# Redesigning an antibody interface against YnaB

The starting design is an antibody Fv that sits on an acidic, loop-rich face of YnaB, an uncharacterized protein from Bacillus subtilis.

Starting design: VH: QITLKESGPTLVKPTQTLTLTCTFSGFDSITNGKSVSWIRQPPGKALEWLASIWSKDHKFYNPSLKSRLTVTKDTSKNQVVLTMTNMDPVDTATYYCARLRGNYLVYWGQGTLVTVSS VL: DIQMTQSPSSLSTSVGDRVTITCRASQDISYNLAWYQQKPGKAPKLLIYDAAKLLSGVASRFSGSGSGTDFTFTISSLQPEDVATYFCQQNKGFPWTFGQGTKLEIK

Target sequence: MEDATFHFKDPASPQEISDIEQKLGVTFPNDYKEFLLQHNGMEMFDGIEILSLEGIIEYNEVQDFPEGYVLIGYHFDGRYVIDTNKSKNGLGYMLYLDSIDDIEDAINLDSNFEIWFDMLVSLNGTKYWEVNPNLQEYYKLVSE

Modelled complex:
């Protein structure tokens, strides 16, 4: 299965999402919830994972994140995090953390989940913020 | 900078309980109270991980020593305490506390040599 | 438990020489490997994380490579201040385990 691009998972129910939000004390952004209602997690590009709700519970237990920050995916050992405190006020809530990073070191992707996902897919899993900073700046300007 | 310092006795007798304290100091960063790990190194030997505790109070112990180890955290004092029961001369080692940045042990205390002897 | 086997156990070489140290994990640890330098009487110092990434402030003569089970640490041109013990550590899973170390000396 060397060339498989995507491995989709079954949808989460609204109740499953609500239960996890309650357990974590957060409110997930609407675009991320719409993704979960289609797929409760996903693997793509042989090294990128969007966590299932079950994985979120498991893997967030060993993160020393402040309240409101939720690990939702991996890029090999890199981590994708939602800042749910920012999602109430705009589109700039997606973060990327290298394996050596604490939350204070995170790269702000200046995007919501949908934009981040679309960019990642369009660029075949490329970390576009590392390769072409102009793309990140462009999305910052058009994100609303 | 994050500064860690181990404190406790440097000499204990066999069968006694060792209690070591790791104290954070040196800055007003939000990284205070993060995970702390205890690692020991017998003279001339490899490092051995003992225990870790996260800010969410999840605790992990080396299975070979689990019955002898307890780790606790007091975030108000920026302290982590390791207790190791039934000390034996083979437990003579330098004991370090260390802290993660991300997933890696980046910040280390200077270490404290604990000698177990009659 | 994941065992880390490091070789050689000691190495004596000249200033300016290339130094290569290997570490093997008993099972696949992906990139979850660190390299440390430890001088006598001192705490370990992290040099390389995620198998190949150089920690900020560490000299560029140090490098790492590998993934899965086989890993290599290299000093491109040995300097006098590099005399130390070097060891690997896996952080894939608990218990975290360390290699026995390689004592590096100058001839």
């Amino acid at each position: 299965m060397e060339d498989a691009t995507f491995h989709f998972k079954d949808p989460a129910s609204p109740q499953e999402i609500s239960d996890i939000e309650q357990k974590l004390g957060v409110t997930f952004p609407n675009d991320y919830k719409e993704f979960l209602l289609q797929h409760n997690g996903m693997e793509m590009f042989d090294g990128i994972e969007i966590l299932s709700l079950e994985g979120i519970i498991e893997y967030n237990e060993v993160q020393d994140f402040p309240e409101g920050y939720v690990l939702i995916g991996y890029h090999f050992d890199g981590r994708y995090v939602i800042d749910t405190n920012k999602s109430k006020n705009g589109l700039g809530y997606m973060l990327y953390l290298d394996s050596i990073d604490d939350i204070e070191d995170a790269i702000n992707l200046d995007s919501n989940f949908e934009i981040w996902f679309d960019m990642l897919v369009s660029l075949n899993g490329t970390k576009y913020w590392e390769v072409n900073p102009n793309l990140q700046e462009y999305y910052k300007l058009v994100s609303e | 900078q994050i500064t860690l310092k181990e404190s406790g006795p440097t000499l204990v007798k066999p069968t006694q309980t060792l209690t070591l304290t790791c104290t954070f100091s040196g800055f007003d960063s939000i990284t205070n109270g993060k995970s702390v790990s205890w690692i020991r190194q017998p003279p001339g030997k490899a490092l051995e991980w003992l225990a870790s505790i996260w800010s969410k109070d999840h605790k992990f112990y080396n299975p070979s020593l689990k019955s002898r180890l307890t780790v606790t955290k007091d975030t108000s004092k920026n302290q982590v305490v390791l207790t190791m029961t039934n000390m034996d001369p083979v437990d003579t080692a330098t004991y370090y506390c260390a802290r993660l940045r991300g997933n890696y042990l980046v910040y280390w205390g200077q270490g404290t040599l604990v000698t177990v002897s009659s | 438990d994941i065992q880390m086997t490091q070789s050689p156990s000691s190495l004596s070489t000249s200033v300016g020489d290339r130094v290569t140290i290997t570490c093997r994990a008993s099972q696949d640890i992906s990139y979850n490997l660190a390299w440390y330098q430890q001088k006598p009487g001192k705490a370990p110092k992290l040099l390389i994380y995620d198998a190949a990434k150089l920690l900020s402030g560490v000299a560029s003569r140090f490098s790492g490579s590998g993934s899965g089970t086989d890993f290599t640490f290299t000093i491109s041109s040995l300097q006098p201040e590099d005399v130390a013990t070097y060891f690997c550590q896996q952080n894939k899973g608990f218990p975290w385990t360390f290699g026995q170390g390689t004592k590096l000396e100058i001839k």

All structures are computed, and each change in binding reflects a model's assessment of the interface, not a measurement. Numbering runs sequentially along each chain rather than following an antibody scheme. Binder residues are labelled heavy or light, and unlabelled residues belong to the target.

Heavy CDR-H1 and CDR-H2 surround Val62 and Asp64, while CDR-H3 follows the stretch from Ser99 to Asp105. The light chain meets Asp77, Asp98 and Ile100. Each round edits the best design so far, and only predicted improvements are carried forward.

## 1. Heavy W54Y/N103L

Heavy Trp54 packs against Val62 and Asp64 and hydrogen-bonds to the Val62 backbone; heavy Asn103 shares a backbone hydrogen bond with Ser99. W54Y/N103L leaves a stronger predicted binder, and both edits are kept.

Heavy Tyr54 retains only the Val62 packing, while heavy Leu103 preserves the backbone bond and rests against Arg79 and Ser99. Light Tyr31 also reaches Phe76 and Asp77. These contacts do not settle which edit helps, or why.

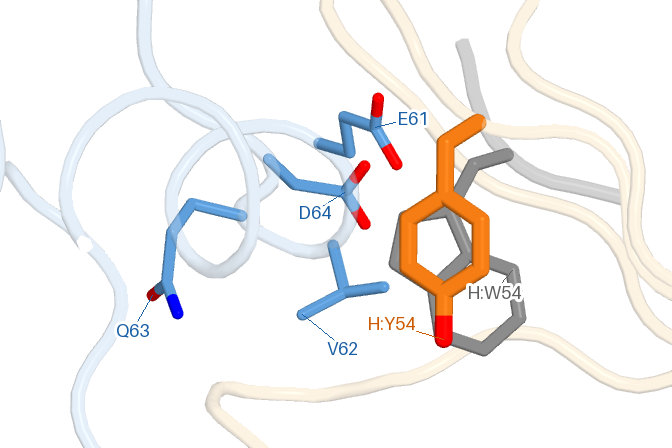
Heavy W54Y, with the old side chain gray, the new one orange and target residues Glu61 to Asp64 blue. These views use one predicted model apiece and draw its polar contacts as dashes; a bond that most other predictions lack is treated as absent in the text.

## 2. Light Y31W/Y49S

Light Tyr31 contacts Phe76 and Asp77; light Tyr49, a framework residue, hydrogen-bonds to Asp98 and covers Asp98 to Ile100. The computed verdict on Y31W/Y49S is strongly destabilizing for binding.

Light Trp31 adds Tyr74 packing but loses a bond to the Phe76 backbone, and light Ser49 only grazes Ser99 and Ile100. Removing the ring over Ile100 is a plausible cost, although neither edit is tested alone.

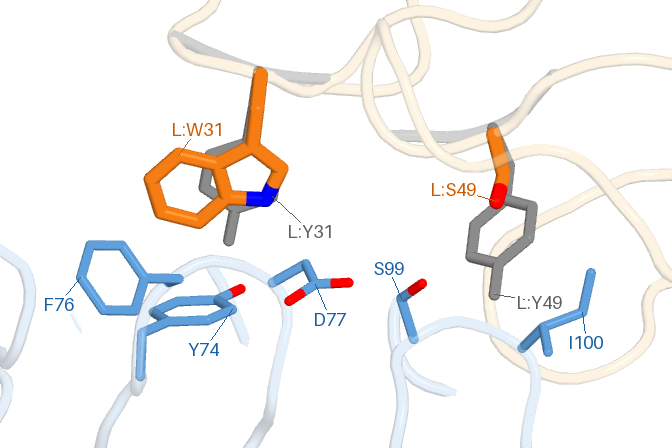
Light Y31W/Y49S near Phe76, Asp77 and Ile100, with the old binder laid onto the new pose.

## 3. Heavy S55H

In the current model, heavy Ser55 makes only glancing contact with Gln63, Asp64 and Phe65. Relative to the best design so far, S55H is predicted to bind slightly worse.

Heavy His55 hydrogen-bonds to Glu67, but light Tyr31 and light Tyr49 lose contacts. The larger side chain may shift the Fv at the light chain's expense.

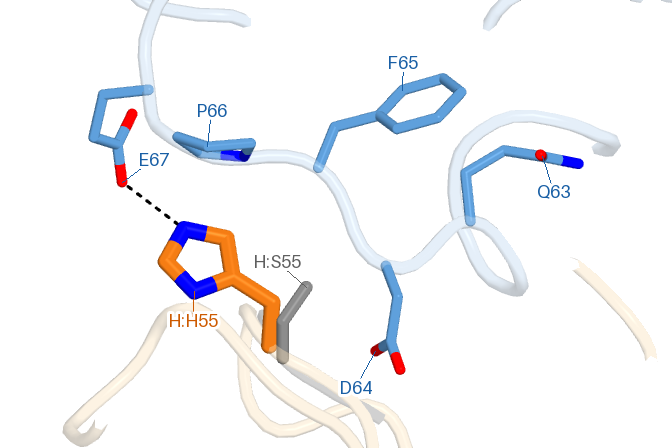
Heavy S55H beside target residues Gln63 to Glu67.

## 4. Heavy H58R/L103D

Heavy His58 lies against Glu61, and heavy Leu103 against Arg79 and Ser99. After H58R/L103D, the predicted affinity is about the same.

Heavy Arg58 forms a salt bridge with Glu61, while heavy Asp103 loses the packing but keeps the Ser99 backbone bond. The effects may cancel, or both may be small.

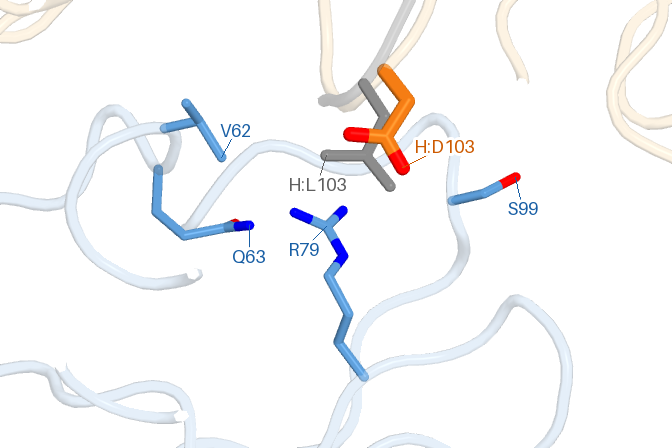
Heavy L103D near Arg79 and Ser99.

## 5. Heavy Y54W/R101K

Heavy Tyr54 touches Val62. Heavy Arg101 packs against Ile100, hydrogen-bonds to its backbone and forms a salt bridge with Asp105. Y54W/R101K leaves the modelled binder about equally good.

Heavy Trp54 regains Asp64 packing, and heavy Lys101 reproduces the arginine's contacts. Each edit conserves its chemistry, aromatic or cationic, which probably explains the tolerance.

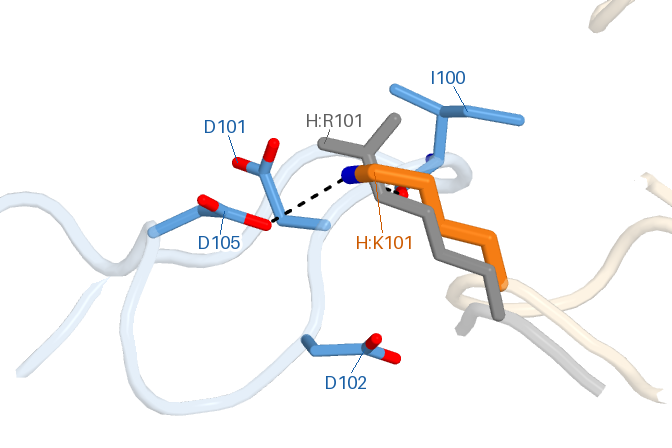
Heavy R101K near Ile100 and Asp105.

## 6. Heavy F60Y

Heavy Phe60 rests on Val62. F60Y is computed to be slightly stabilizing for binding and is carried forward.

Heavy Tyr60 keeps that packing and adds a hydrogen bond to Glu61. The gain belongs to this single edit, probably because the hydroxyl reaches a carboxylate without displacing the ring.

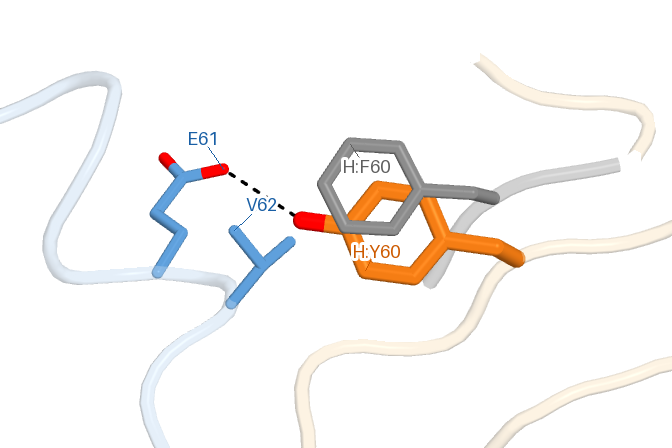
Heavy F60Y beside Glu61 and Val62.

## 7. Heavy L103P/light A51T

Heavy Leu103 packs against Arg79 and Ser99 and bonds to the latter's backbone; light Ala51 has no persistent target contact. Compared with the best design so far, L103P/A51T is expected to bind worse.

Heavy Pro103 scarcely reaches Ser99, and neighbouring heavy Gly102 loses its bond to Asp102. Light Thr51 stays off the target. Proline lacks an amide hydrogen and constrains the loop, making it the likelier cause, though the pairing prevents certainty.

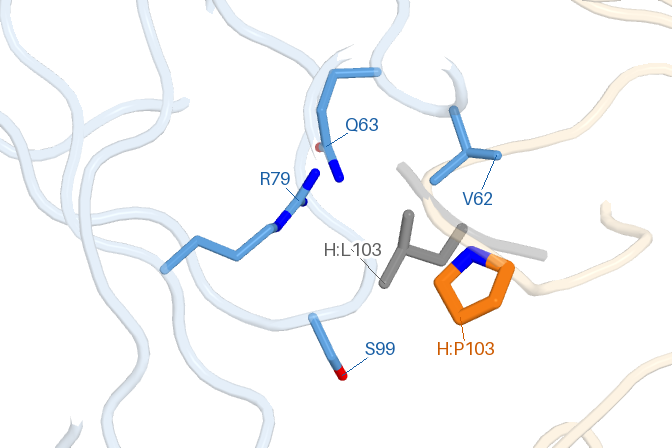
Heavy L103P near Arg79 and Ser99.

## 8. Heavy K34H/light Y31V

Heavy Lys34 touches Asp64 and forms a salt bridge with Asp102; light Tyr31 lies against Phe76. After K34H/Y31V, the computed affinity is essentially unchanged.

Heavy His34 loses the bridge and only brushes Asp64, while light Val31 still meets Phe76. The bridge may be dispensable, or offset by new packing of heavy Ile30 against Pro66 and Tyr69.

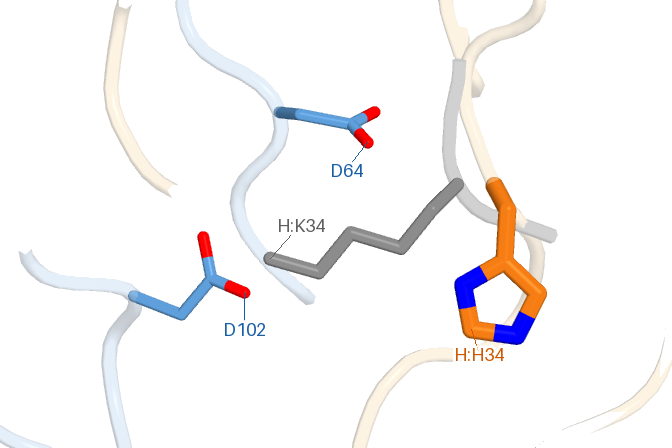
Heavy K34H near Asp64 and Asp102.

## 9. Heavy R101K

Heavy Arg101, which engages Ile100 and Asp105, is now edited alone. R101K leaves a binder of about equal predicted strength.

Heavy Lys101 retains the packing, hydrogen bond and salt bridge, suggesting that either long, positive side chain suits this acidic segment.

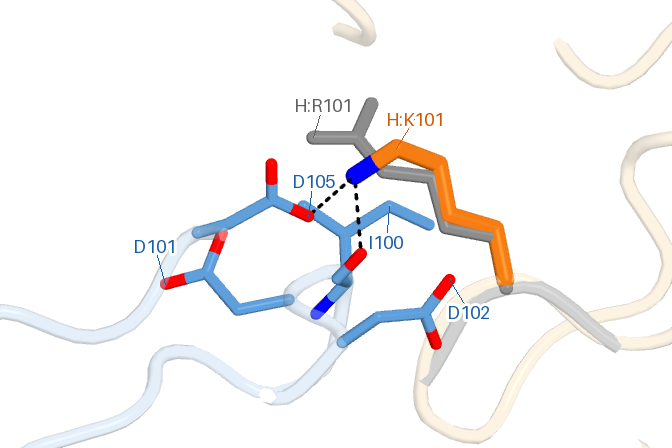
Heavy R101K beside Ile100, Asp101, Asp102 and Asp105.

## 10. Heavy R101K/L103R

Heavy Arg101 contacts Ile100 and Asp105, and heavy Leu103 contacts Arg79 and Ser99. The modelled verdict on R101K/L103R is roughly neutral for binding.

Heavy Lys101 again preserves the contacts. Heavy Arg103 packs against Asp77 and hydrogen-bonds to its backbone, but approaches the similarly charged Arg79. Its backbone bond to Ser99 survives. Tolerance of either charge here, albeit in paired edits, suggests that the main chain matters more than charge.

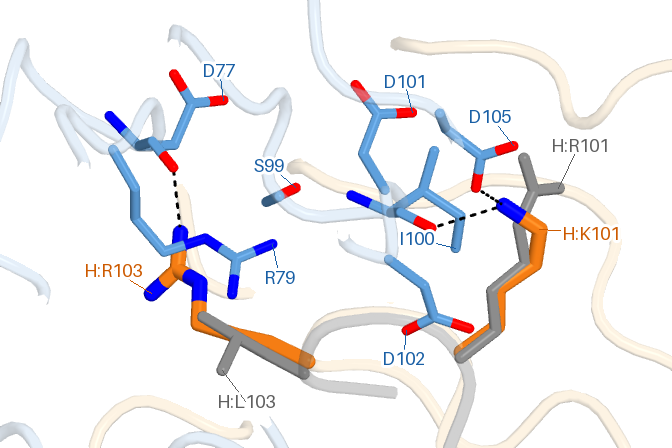
Heavy R101K/L103R among Asp77, Arg79, Ser99, Ile100 and Asp105.

## 11. Heavy Y54I/light L55Y

Heavy Tyr54 sits against Val62, and light Leu55 against Ile100. Relative to the best design so far, Y54I/L55Y is predicted to bind worse.

Both replacements keep those partners, but heavy Ser35 and heavy Ser55 lose their backbone bonds to Asp64. The branched isoleucine may disturb that site, or the bulkier tyrosine may shift the pose; this round cannot distinguish them.

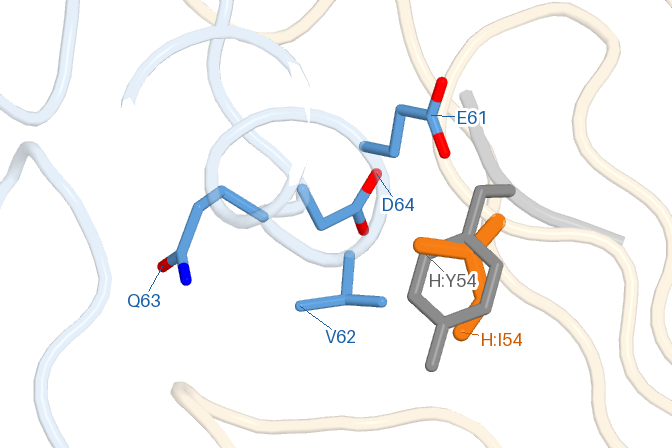
Heavy Y54I beside target residues Glu61 to Asp64.

## 12. Heavy S35K/L100H

Heavy Ser35 hydrogen-bonds to Asp64 through both backbone and side chain; heavy Leu100 makes no lasting target contact. After S35K/L100H, the predicted affinity is far lower.

Heavy Lys35 packs against Asp64 without either bond, and heavy His100 skims Asp102. Heavy Tyr60 also loses its bond to Glu61. Lysine is plausibly too large despite its complementary charge, although the histidine could also unsettle CDR-H3.

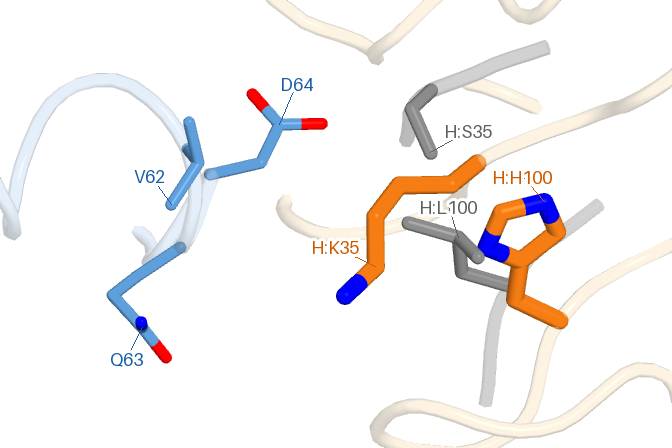
Heavy S35K/L100H with Val62, Gln63 and Asp64.

## 13. Heavy V106F

Heavy Val106 only just reaches Ile100. V106F leaves the binder about as good in the prediction.

Heavy Phe106 finds no consistent partner, suggesting a peripheral position. Elsewhere, new light Tyr31 contacts may balance the lost salt bridge between heavy Arg101 and Asp105.

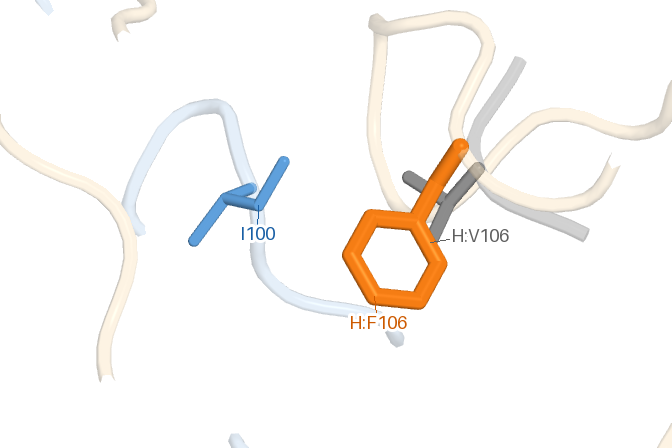
Heavy V106F with Ile100.

## 14. Heavy D28K/light D50Y

Heavy Asp28 lies near Glu104, and light Asp50 lies near Asp98 while hydrogen-bonding to Ser99. D28K/D50Y is computed to be slightly stabilizing for binding, and both edits are kept.

Heavy Lys28 makes no sustained contact, while light Tyr50 packs against Asp77. Each edit removes a negative charge near a target carboxylate, so reduced repulsion is a likely explanation, though neither can be credited separately.

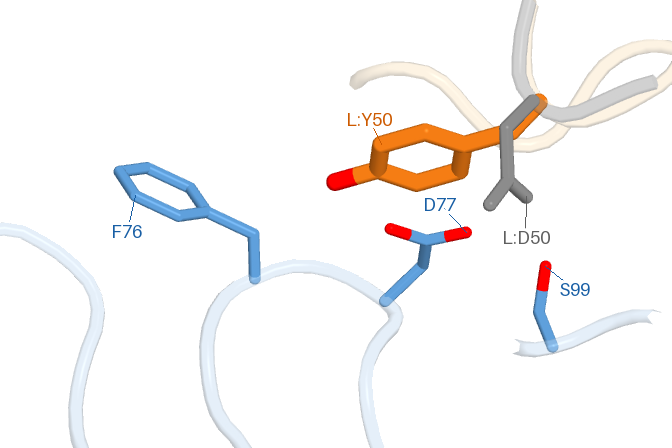
Light D50Y near Phe76, Asp77 and Ser99.

## The resulting design and what YnaB favors

The best design overall emerges from round 14, carrying heavy D28K/W54Y/F60Y/N103L and light D50Y. Its interface is modelled with confidence, and it is predicted to bind far better than the starting design.

Final design: VH: QITLKESGPTLVKPTQTLTLTCTFSGFKSITNGKSVSWIRQPPGKALEWLASIYSKDHKYYNPSLKSRLTVTKDTSKNQVVLTMTNMDPVDTATYYCARLRGLYLVYWGQGTLVTVSS VL: DIQMTQSPSSLSTSVGDRVTITCRASQDISYNLAWYQQKPGKAPKLLIYYAAKLLSGVASRFSGSGSGTDFTFTISSLQPEDVATYFCQQNKGFPWTFGQGTKLEIK

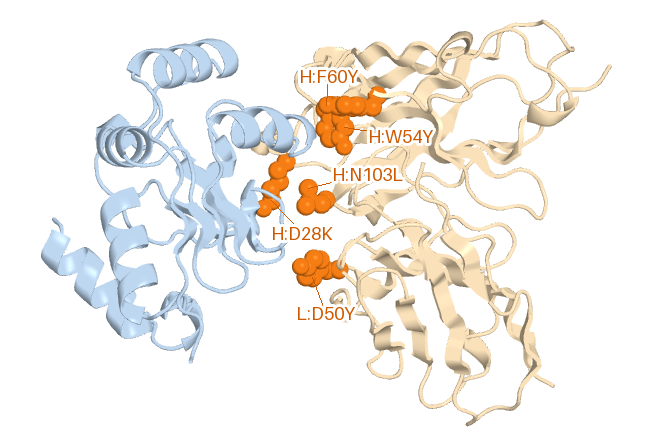
The final complex, with the target pale blue, the binder pale orange and side chains that differ from the start as orange spheres.

The predictions favor a binder that holds two stretches of YnaB. Around Val62 and Asp64, they favor small hydrogen-bonding serines at heavy 35 and 55, an aromatic ring at heavy 54, and a tyrosine at heavy 60 that reaches Glu61. From Asp98 to Asp105, they favor arginine or lysine at heavy 101, intact backbone bonds at heavy 102 and 103, and packing around Ile100 by heavy Tyr104, light Tyr49 and light Leu55.

Although much of the evidence comes from paired edits, the predictions argue against enlarging the serines beside Asp64, shrinking light Tyr49, placing proline at heavy 103, or leaving acidic side chains at heavy 28 and light 50, close to the target's own carboxylates.